Biochemist: What surface of the target does the binder cover?

Structural biologist: Mostly strands and a loop, with helices alongside, on a LAGLIDADG homing endonuclease from Auanema sp. JU1783, possibly just one domain of it. Structures and outcomes here are all computed, with no experiment to confirm them.

Biochemist: The target sequence is MAAESGKVNQLLKKYGVFIECPYDKVRCVLTGHELKPTVSALEEYIKSPKFQSAYDVHQILMENPDVFEELNKNLLGCKYTRRVLSRDRQTLLNHLNGKLFLRKKAKG

The starting binder, a nanobody numbered sequentially along its chain, is EVQLVESGGGQVETGGSLRLSCQASGSPISELLMAWFRQRPGKEREFVATISPFDDYTTYGSSVKGRFTISRDNAKSTVYLQMNSLKPEDTAVYYCYAWSDGLRSWGQGTQVTVSS

Folding the sequences together gives this model.
């Protein structure tokens, strides 16, 4: 009981993308998924492809804080290239390593 | 500030074509992302097409890809949407949109109605 509650709190804090919601559940702000915060449910959800995809994008955005702006829930705009990009890890990484982005970023 | 005025909307039969124009004033569009969005009856405003300023990189919504083409003429401060093979589901108010860091602007929209 106490050890599981401590581990739950550690998992929630580690990822930092869960908020409390009614009926003793938490919601992932990246995906909208709700679950009861048990160690097994959290670990299973965190390993899921849906969460991993969303979290990978989240980390790229956190590592590049002044590069992207959200244009709608599915689209990102790059402030340097003025391109619109899908919320996709490979799309964002290819863009960040692209010649146009690197040239515009170096100037600014 | 940039001001956007759409034109070219109207009624057309299924399978037909229309060309929308978006005239910009106040700022040049040469460094702006330009885009078209639409709002279908009873739906939220949705993405249609974008064109980037520096390399004309285009992105399209999946329901219009292959049928619609966005383009720009910087000298005329105008963005176009060529709409071919129109379907009743393309019936919507179409909005021009301009974006850069610190600038977001919408036109007032132009109605497109596709009859069966």
């Amino acid at each position: 009981m106490a050890a599981e509650s401590g581990k739950v709190n550690q998992l929630l804090k580690k990822y930092g993308v869960f908020i409390e919601c009614p009926y003793d559940k938490v919601r992932c702000v990246l995906t909208g998924h709700e679950l009861k915060p048990t160690v097994s449910a959290l670990e299973e959800y965190i390993k899921s492809p849906k969460f991993q995809s969303a979290y990978d994008v989240h980390q790229i955005l956190m590592e590049n804080p002044d590069v992207f702006e959200e244009l709608n829930k599915n689209l990102l705009g790059c402030k340097y290239t003025r391109r619109v990009l899908s919320r996709d890890r490979q799309t964002l990484l290819n863009h960040l390593n692209g010649k146009l982005f690197l040239r515009k970023k170096a100037k600014g | 500030e940039v001001q956007l005025v759409e034109s070219g909307g109207g009624q057309v039969e299924t399978g037909g074509s229309l060309r929308l124009s978006c005239q910009a004033s106040g700022s040049p569009i040469s460094e702006l992302l330009m885009a078209w969005f639409r709002q279908r009856p009873g739906k939220e405003r949705e993405f249609v097409a974008t064109i980037s300023p520096f390399d004309d990189y285009t992105t399209y919504g999946s329901s219009v890809k292959g049928r619609f083409t966005i383009s720009r003429d910087n000298a005329k401060s105008t963005v176009y949407l060529q709409m071919n093979s129109l379907k009743p589901e393309d019936t919507a108010v179409y909005y021009c949109y301009a974006w850069s860091d610190g600038l977001r602007s919408w036109g007032q929209g132009t109605q497109v109605t596709v009859s069966s």

What happens with the binder's leucine 33 to isoleucine, in CDR1?

Structural biologist: That is a predicted loss. Leu33 lies against the target's Arg82, Arg83 and Val84, whereas the variant cannot be placed reliably. Branching nearer the backbone may fit poorly here.

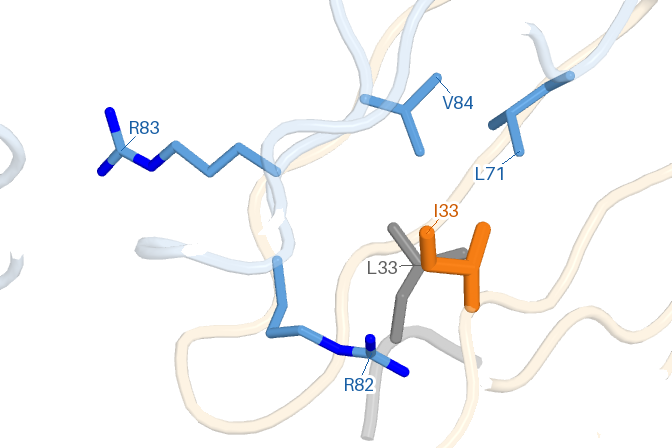
Leucine 33 to isoleucine near Arg82, Arg83 and Val84, with the old side chain gray, the new orange and target residues blue. The close-ups each come from a single predicted structure, whose polar contacts are dashed; the text counts only contacts that most of the models share.

Biochemist: And aspartate 55 to tryptophan, in CDR2?

Structural biologist: It is predicted to bind much more weakly. Asp55 forms a salt bridge with the target's Arg83 and touches its helical Leu100. Tryptophan cannot supply that charge, and the docking becomes uncertain.

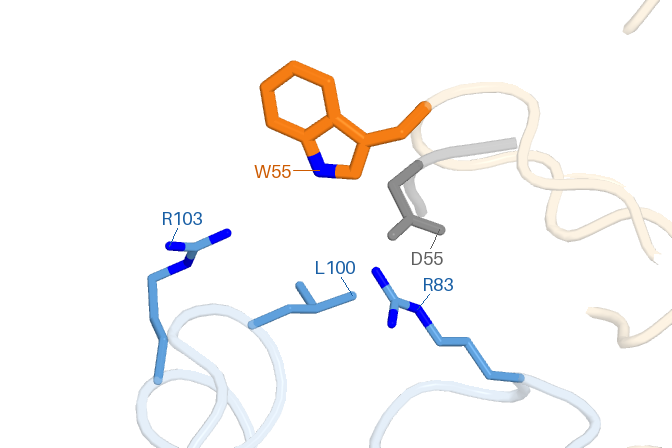
Aspartate 55 to tryptophan, overlaid on the earlier pose near the target's Arg83 and Leu100.

Biochemist: What about aspartate 101 to leucine, in CDR3?

Structural biologist: It is inferior by the score. Either side chain only grazes the target's Arg82, and the binder's Ser100 gains a hydrogen bond to that arginine, so the contacts don't explain the loss.

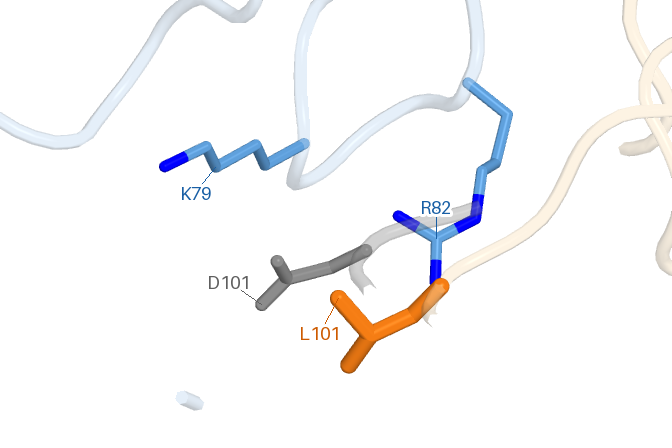
Aspartate 101 to leucine near the target's Lys79 and Arg82.

Biochemist: Leucine 33 to histidine, with arginine 104 to alanine in CDR3?

Structural biologist: A large predicted loss, with no dependable placement. A polar ring replaces the leucine packed on the target's strand, and alanine cannot keep the salt bridge to the target's Glu69. Either could be responsible.

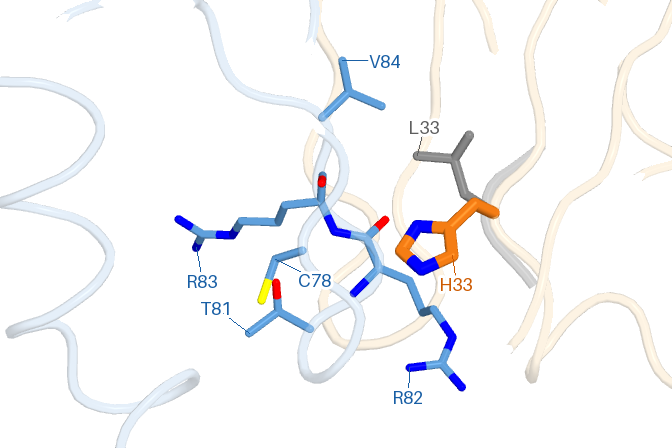
Leucine 33 to histidine, overlaid on the earlier pose near the target's Arg82, Arg83 and Val84.

Biochemist: How does serine 52 to alanine, in CDR2, fare?

Structural biologist: It is computed to be favorable, and becomes the best design so far. Both residues rest against the target's Arg83. The contacts give no clear reason, though a snug site may prefer a small side chain without a hydroxyl.

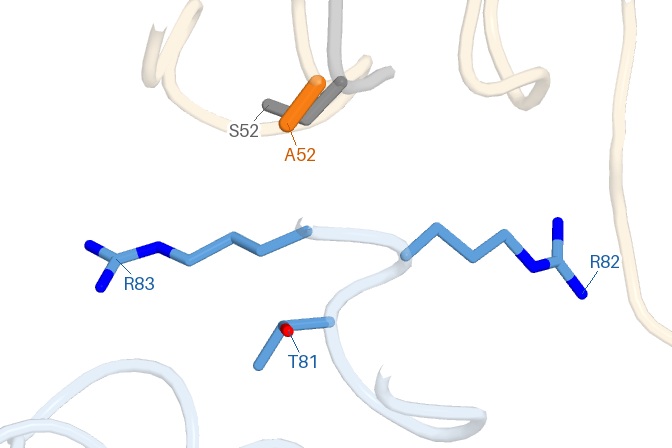
Serine 52 to alanine near the target's Thr81, Arg82 and Arg83.

Biochemist: From there, aspartate 55 to valine?

Structural biologist: That is a far poorer predicted binder. Valine is close to aspartate in size, yet the pose is unresolved, suggesting that the missing charge opposite the target's Arg83 matters.

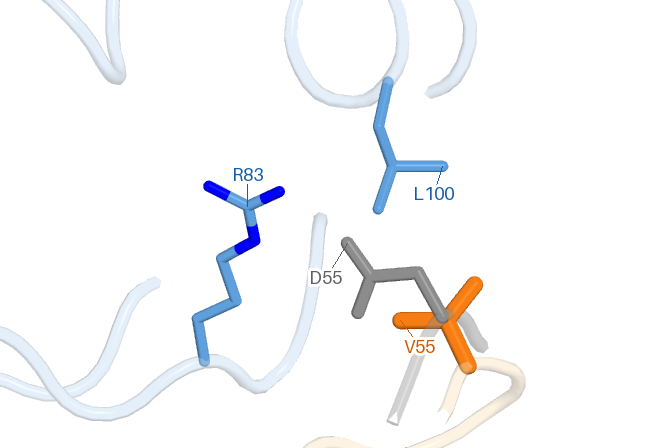
Aspartate 55 to valine, overlaid on the earlier pose near the target's Arg83 and Leu100.

Biochemist: Alanine 52 to arginine, plus phenylalanine 54 to aspartate?

Structural biologist: The pair is computed to be strongly unfavorable, and its position is uncertain. Phe54 had covered the target's Thr81, Arg82, Leu100 and Lys104, which a short carboxylate can hardly do. Arginine also brings bulk and like charge toward the target's Arg83, so the cause is ambiguous.

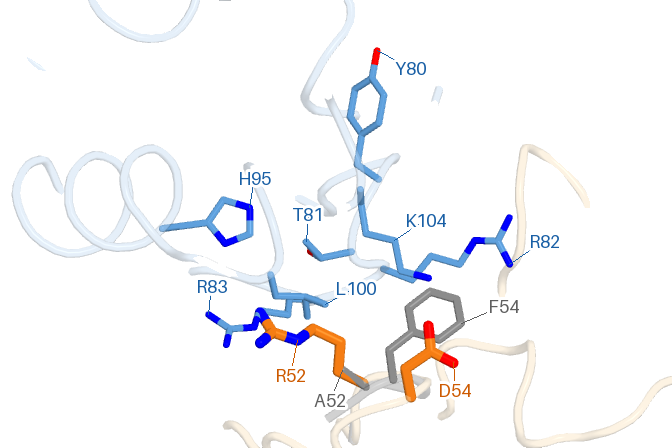
Alanine 52 to arginine and phenylalanine 54 to aspartate, overlaid on the earlier pose near the target's Arg83, Leu100 and Lys104.

Biochemist: Staying in CDR2, proline 53 to glycine and tyrosine 57 to glycine?

Structural biologist: Far inferior by the score. Pro53 sits on the target's Arg82, and Tyr57 on its Arg83 and Leu85. Glycines remove those surfaces and may loosen the loop; no trustworthy pose emerges.

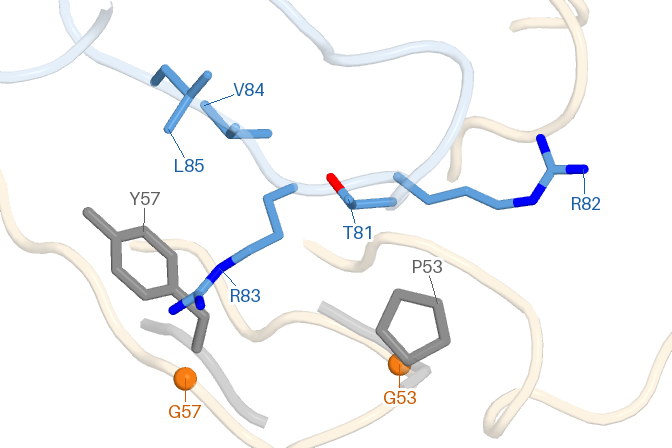
Proline 53 to glycine and tyrosine 57 to glycine near the target's Arg82, Arg83 and Leu85.

Biochemist: What of leucine 33 to alanine, with serine 100 to arginine in CDR3?

Structural biologist: A predicted gain, and both carry forward. Ala33 only brushes the target's Arg82 and Val84, where leucine packed. Arg100, like the serine, lies against Arg82, now despite their like charges, and the binder's Asp101 gains contact with the target's Lys79. The loops may settle differently, but neither substitution can be credited alone.

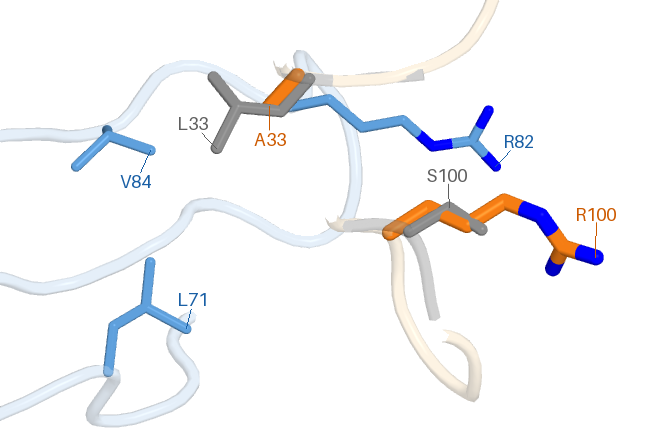
Leucine 33 to alanine and serine 100 to arginine near the target's Leu71, Arg82 and Val84.

Biochemist: Proline 53 to leucine, with tyrosine 57 to tryptophan?

Structural biologist: This variant is predicted to bind far more weakly, and cannot be docked with confidence. Larger residues may disturb the original fit along the target's Arg82, Arg83 and Leu85, or losing proline may reshape the loop.

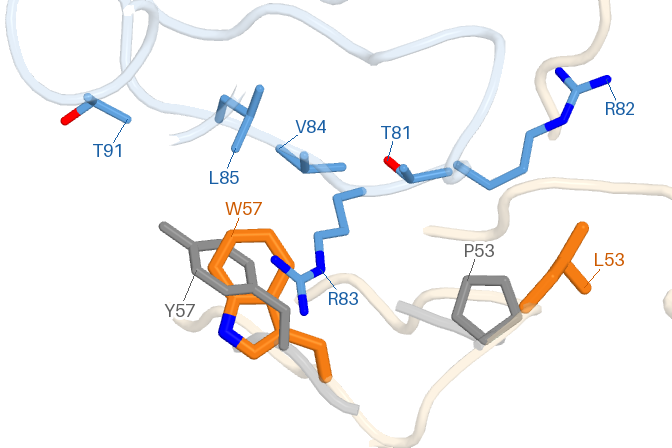
Proline 53 to leucine and tyrosine 57 to tryptophan near the target's Arg82, Arg83 and Leu85.

Biochemist: Suppose the step is alanine 33 to leucine, with leucine 103 to isoleucine in CDR3?

Structural biologist: It gives a poorer predicted binder. Leu33 packs against the target's Arg82 and Val84 again, the binder's Arg104 adds packing on Glu69, and neither residue at 103 makes lasting contact. The added contacts don't account for the decline, and either substitution could cause it.

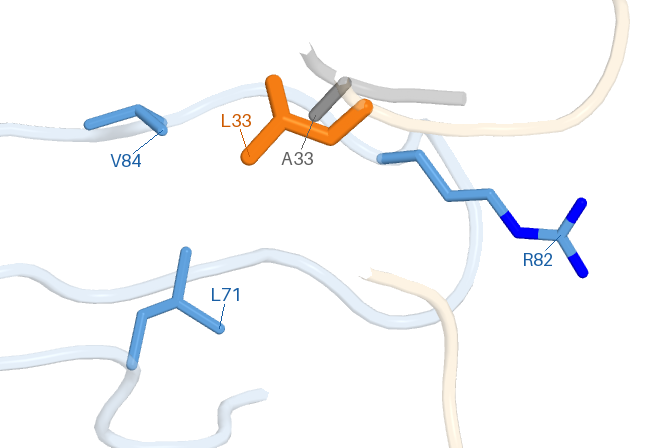
Alanine 33 to leucine near the target's Leu71, Arg82 and Val84.

Biochemist: Alanine 52 to tryptophan and phenylalanine 54 to tryptophan?

Structural biologist: Together they bring a large predicted loss, leaving the arrangement in doubt. Ala52 had fitted against the target's Arg83, and Phe54 against its Thr81, Arg82 and Lys104. Crowding at either position is plausible.

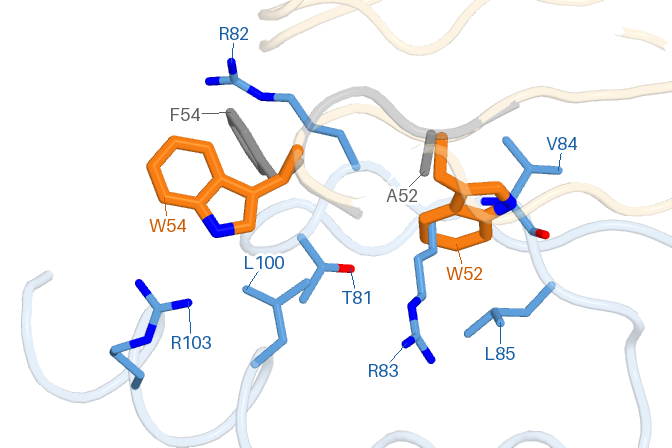
Alanine 52 to tryptophan and phenylalanine 54 to tryptophan, overlaid on the earlier pose near the target's Thr81, Arg82 and Arg83.

Biochemist: And aspartate 55 to glycine, with tyrosine 57 to aspartate?

Structural biologist: That is computed to be very unfavorable, with no settled pose. It removes both the carboxylate and the ring that meet the target's Arg83, and an aspartate farther along apparently cannot compensate.

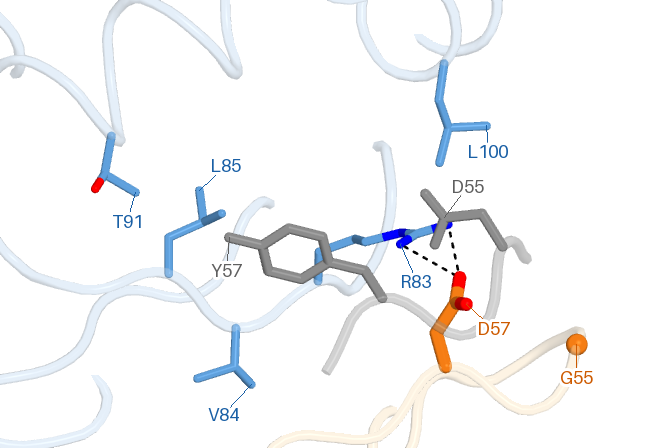
Aspartate 55 to glycine and tyrosine 57 to aspartate near the target's Arg83, Leu85 and Leu100.

Biochemist: What does alanine 52 to valine do?

Structural biologist: It makes a much poorer predicted binder, with unreliable placement. Even this modest enlargement seems too much where alanine meets the target's Arg83.

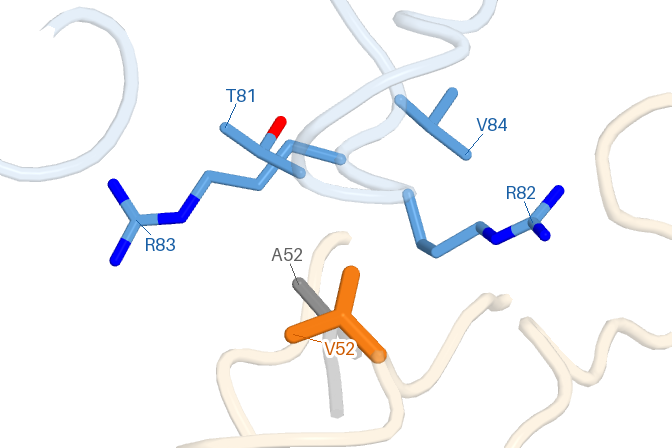
Alanine 52 to valine near the target's Arg82, Arg83 and Val84.

Biochemist: And tyrosine 57 to aspartate by itself?

Structural biologist: Far inferior by the score, and again the docking is unclear. A negative charge near the target's Arg83 apparently cannot replace a ring lying across that arginine and Leu85.

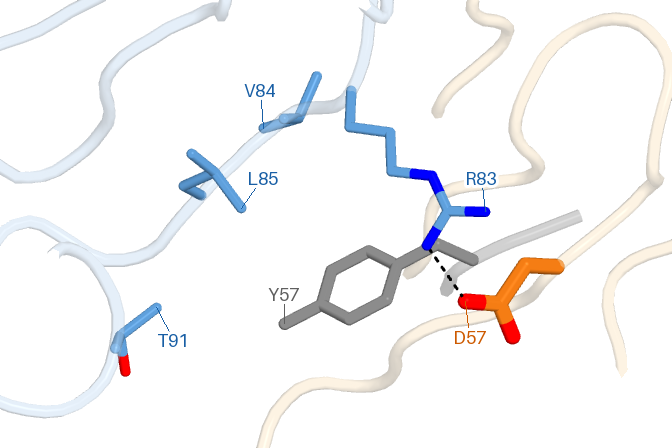
Tyrosine 57 to aspartate near the target's Arg83 and Leu85.

Biochemist: How about the binder's arginine 100 to aspartate?

Structural biologist: It is predicted to bind much more weakly. The like-charge pairing with the target's Arg82 does become a salt bridge. However, the binder's Glu31 loses its backbone hydrogen bond to Arg82, its Trp99 leaves Cys78, and its Asp101 leaves Lys79. The new bridge seems to come at the expense of the surrounding fit.

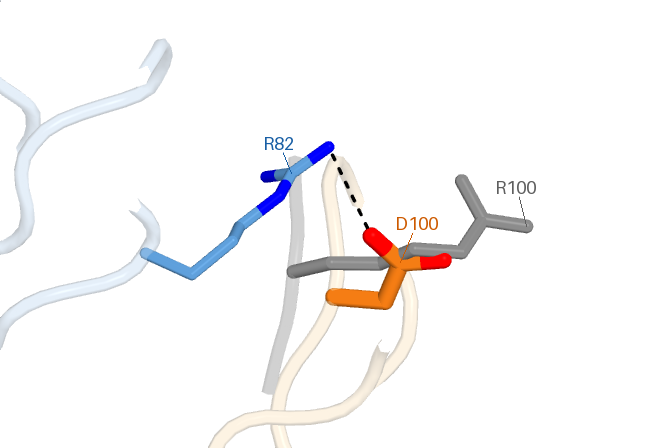
Arginine 100 to aspartate near the target's Arg82.

Biochemist: Tyrosine 97 to tryptophan, in CDR3?

Structural biologist: That is predicted to bind more tightly, and is now the best design so far. Tyrosine just skims the target's Leu71, while tryptophan packs against both Leu71 and Val84. The broader ring probably covers this hydrophobic patch more fully.

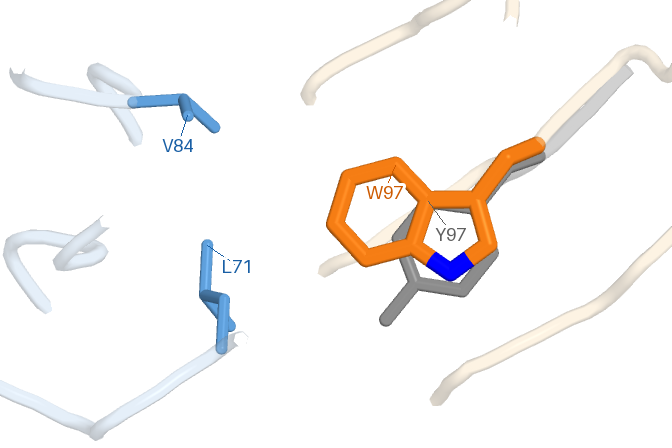
Tyrosine 97 to tryptophan near the target's Leu71 and Val84.

Biochemist: What about alanine 52 to histidine?

Structural biologist: A large predicted loss. Histidine keeps the contact with the target's Arg83, reaches Val84 and hydrogen-bonds to its backbone. The binder's Phe37 also meets Leu75, and its Glu44 pairs with Lys73. But the binder's Thr50, Asp55 and Tyr57 lose their packing on Val84, Leu100 and Leu85, respectively, suggesting that the ring displaces CDR2.

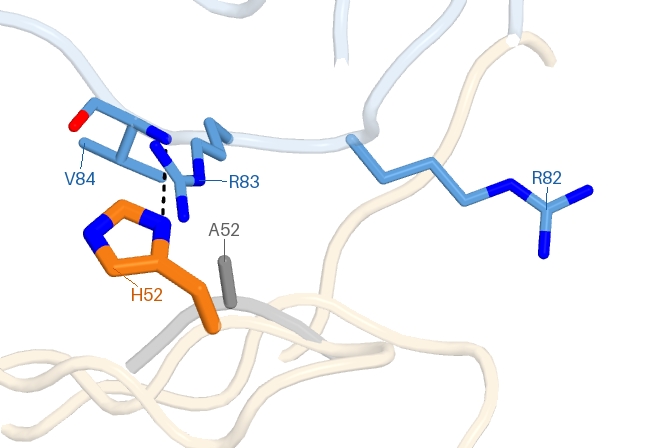
Alanine 52 to histidine near the target's Arg82, Arg83 and Val84.

Biochemist: And aspartate 55 to valine, in this background?

Structural biologist: It is computed to be strongly unfavorable here too, with no credible pose. Valine again cannot form the salt bridge to the target's Arg83.

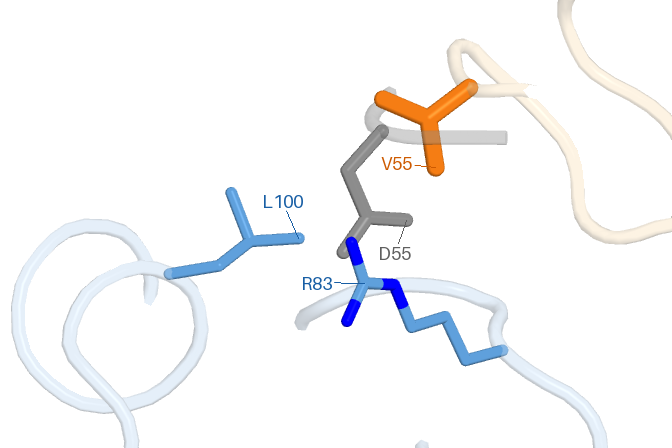
Aspartate 55 to valine near the target's Arg83 and Leu100.

Biochemist: Which design is best overall?

Structural biologist: The one combining leucine 33 to alanine, serine 52 to alanine, tyrosine 97 to tryptophan and serine 100 to arginine. It is a far better predicted binder than the start, with a confidently modelled interface.

Its sequence is EVQLVESGGGQVETGGSLRLSCQASGSPISELAMAWFRQRPGKEREFVATIAPFDDYTTYGSSVKGRFTISRDNAKSTVYLQMNSLKPEDTAVYYCWAWRDGLRSWGQGTQVTVSS

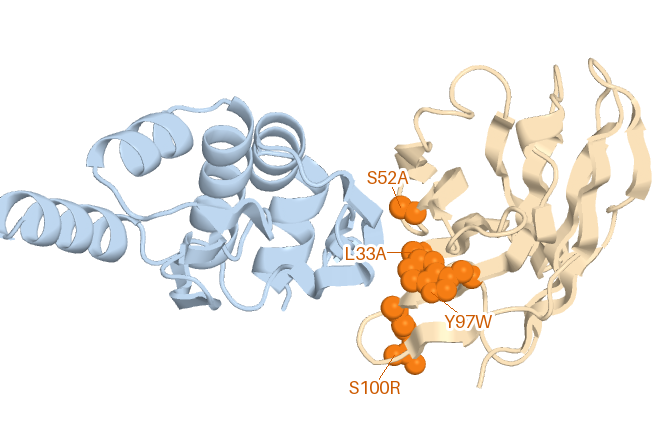
The whole final complex, target pale blue and binder pale orange, with side chains that differ from the start as orange spheres.

Biochemist: So what does this target want from a binder?

Structural biologist: The predictions favor a close fit along its strand from Arg82 to Leu85. Around the target's Arg83, that means tiny Ala52, negative Asp55 and aromatic Tyr57. Its hydrophobic Leu71 and Val84 suit a broad ring, Trp97. Ala33 and Arg100 are favored as a pair.

The binder's Pro53 and Phe54 pack against Arg82 and its Arg104 forms a salt bridge with Glu69, though these are only changed alongside other positions. Its Trp99, spanning Glu69 to Arg82, its Phe47 on Leu75, and its Thr50 and Thr59 at Val84 also carry the modelled interface but are never varied.

The predictions argue against enlarging position 52, neutralizing 55, putting aspartate at 57 or 100, and adding any contact that costs the packing around it.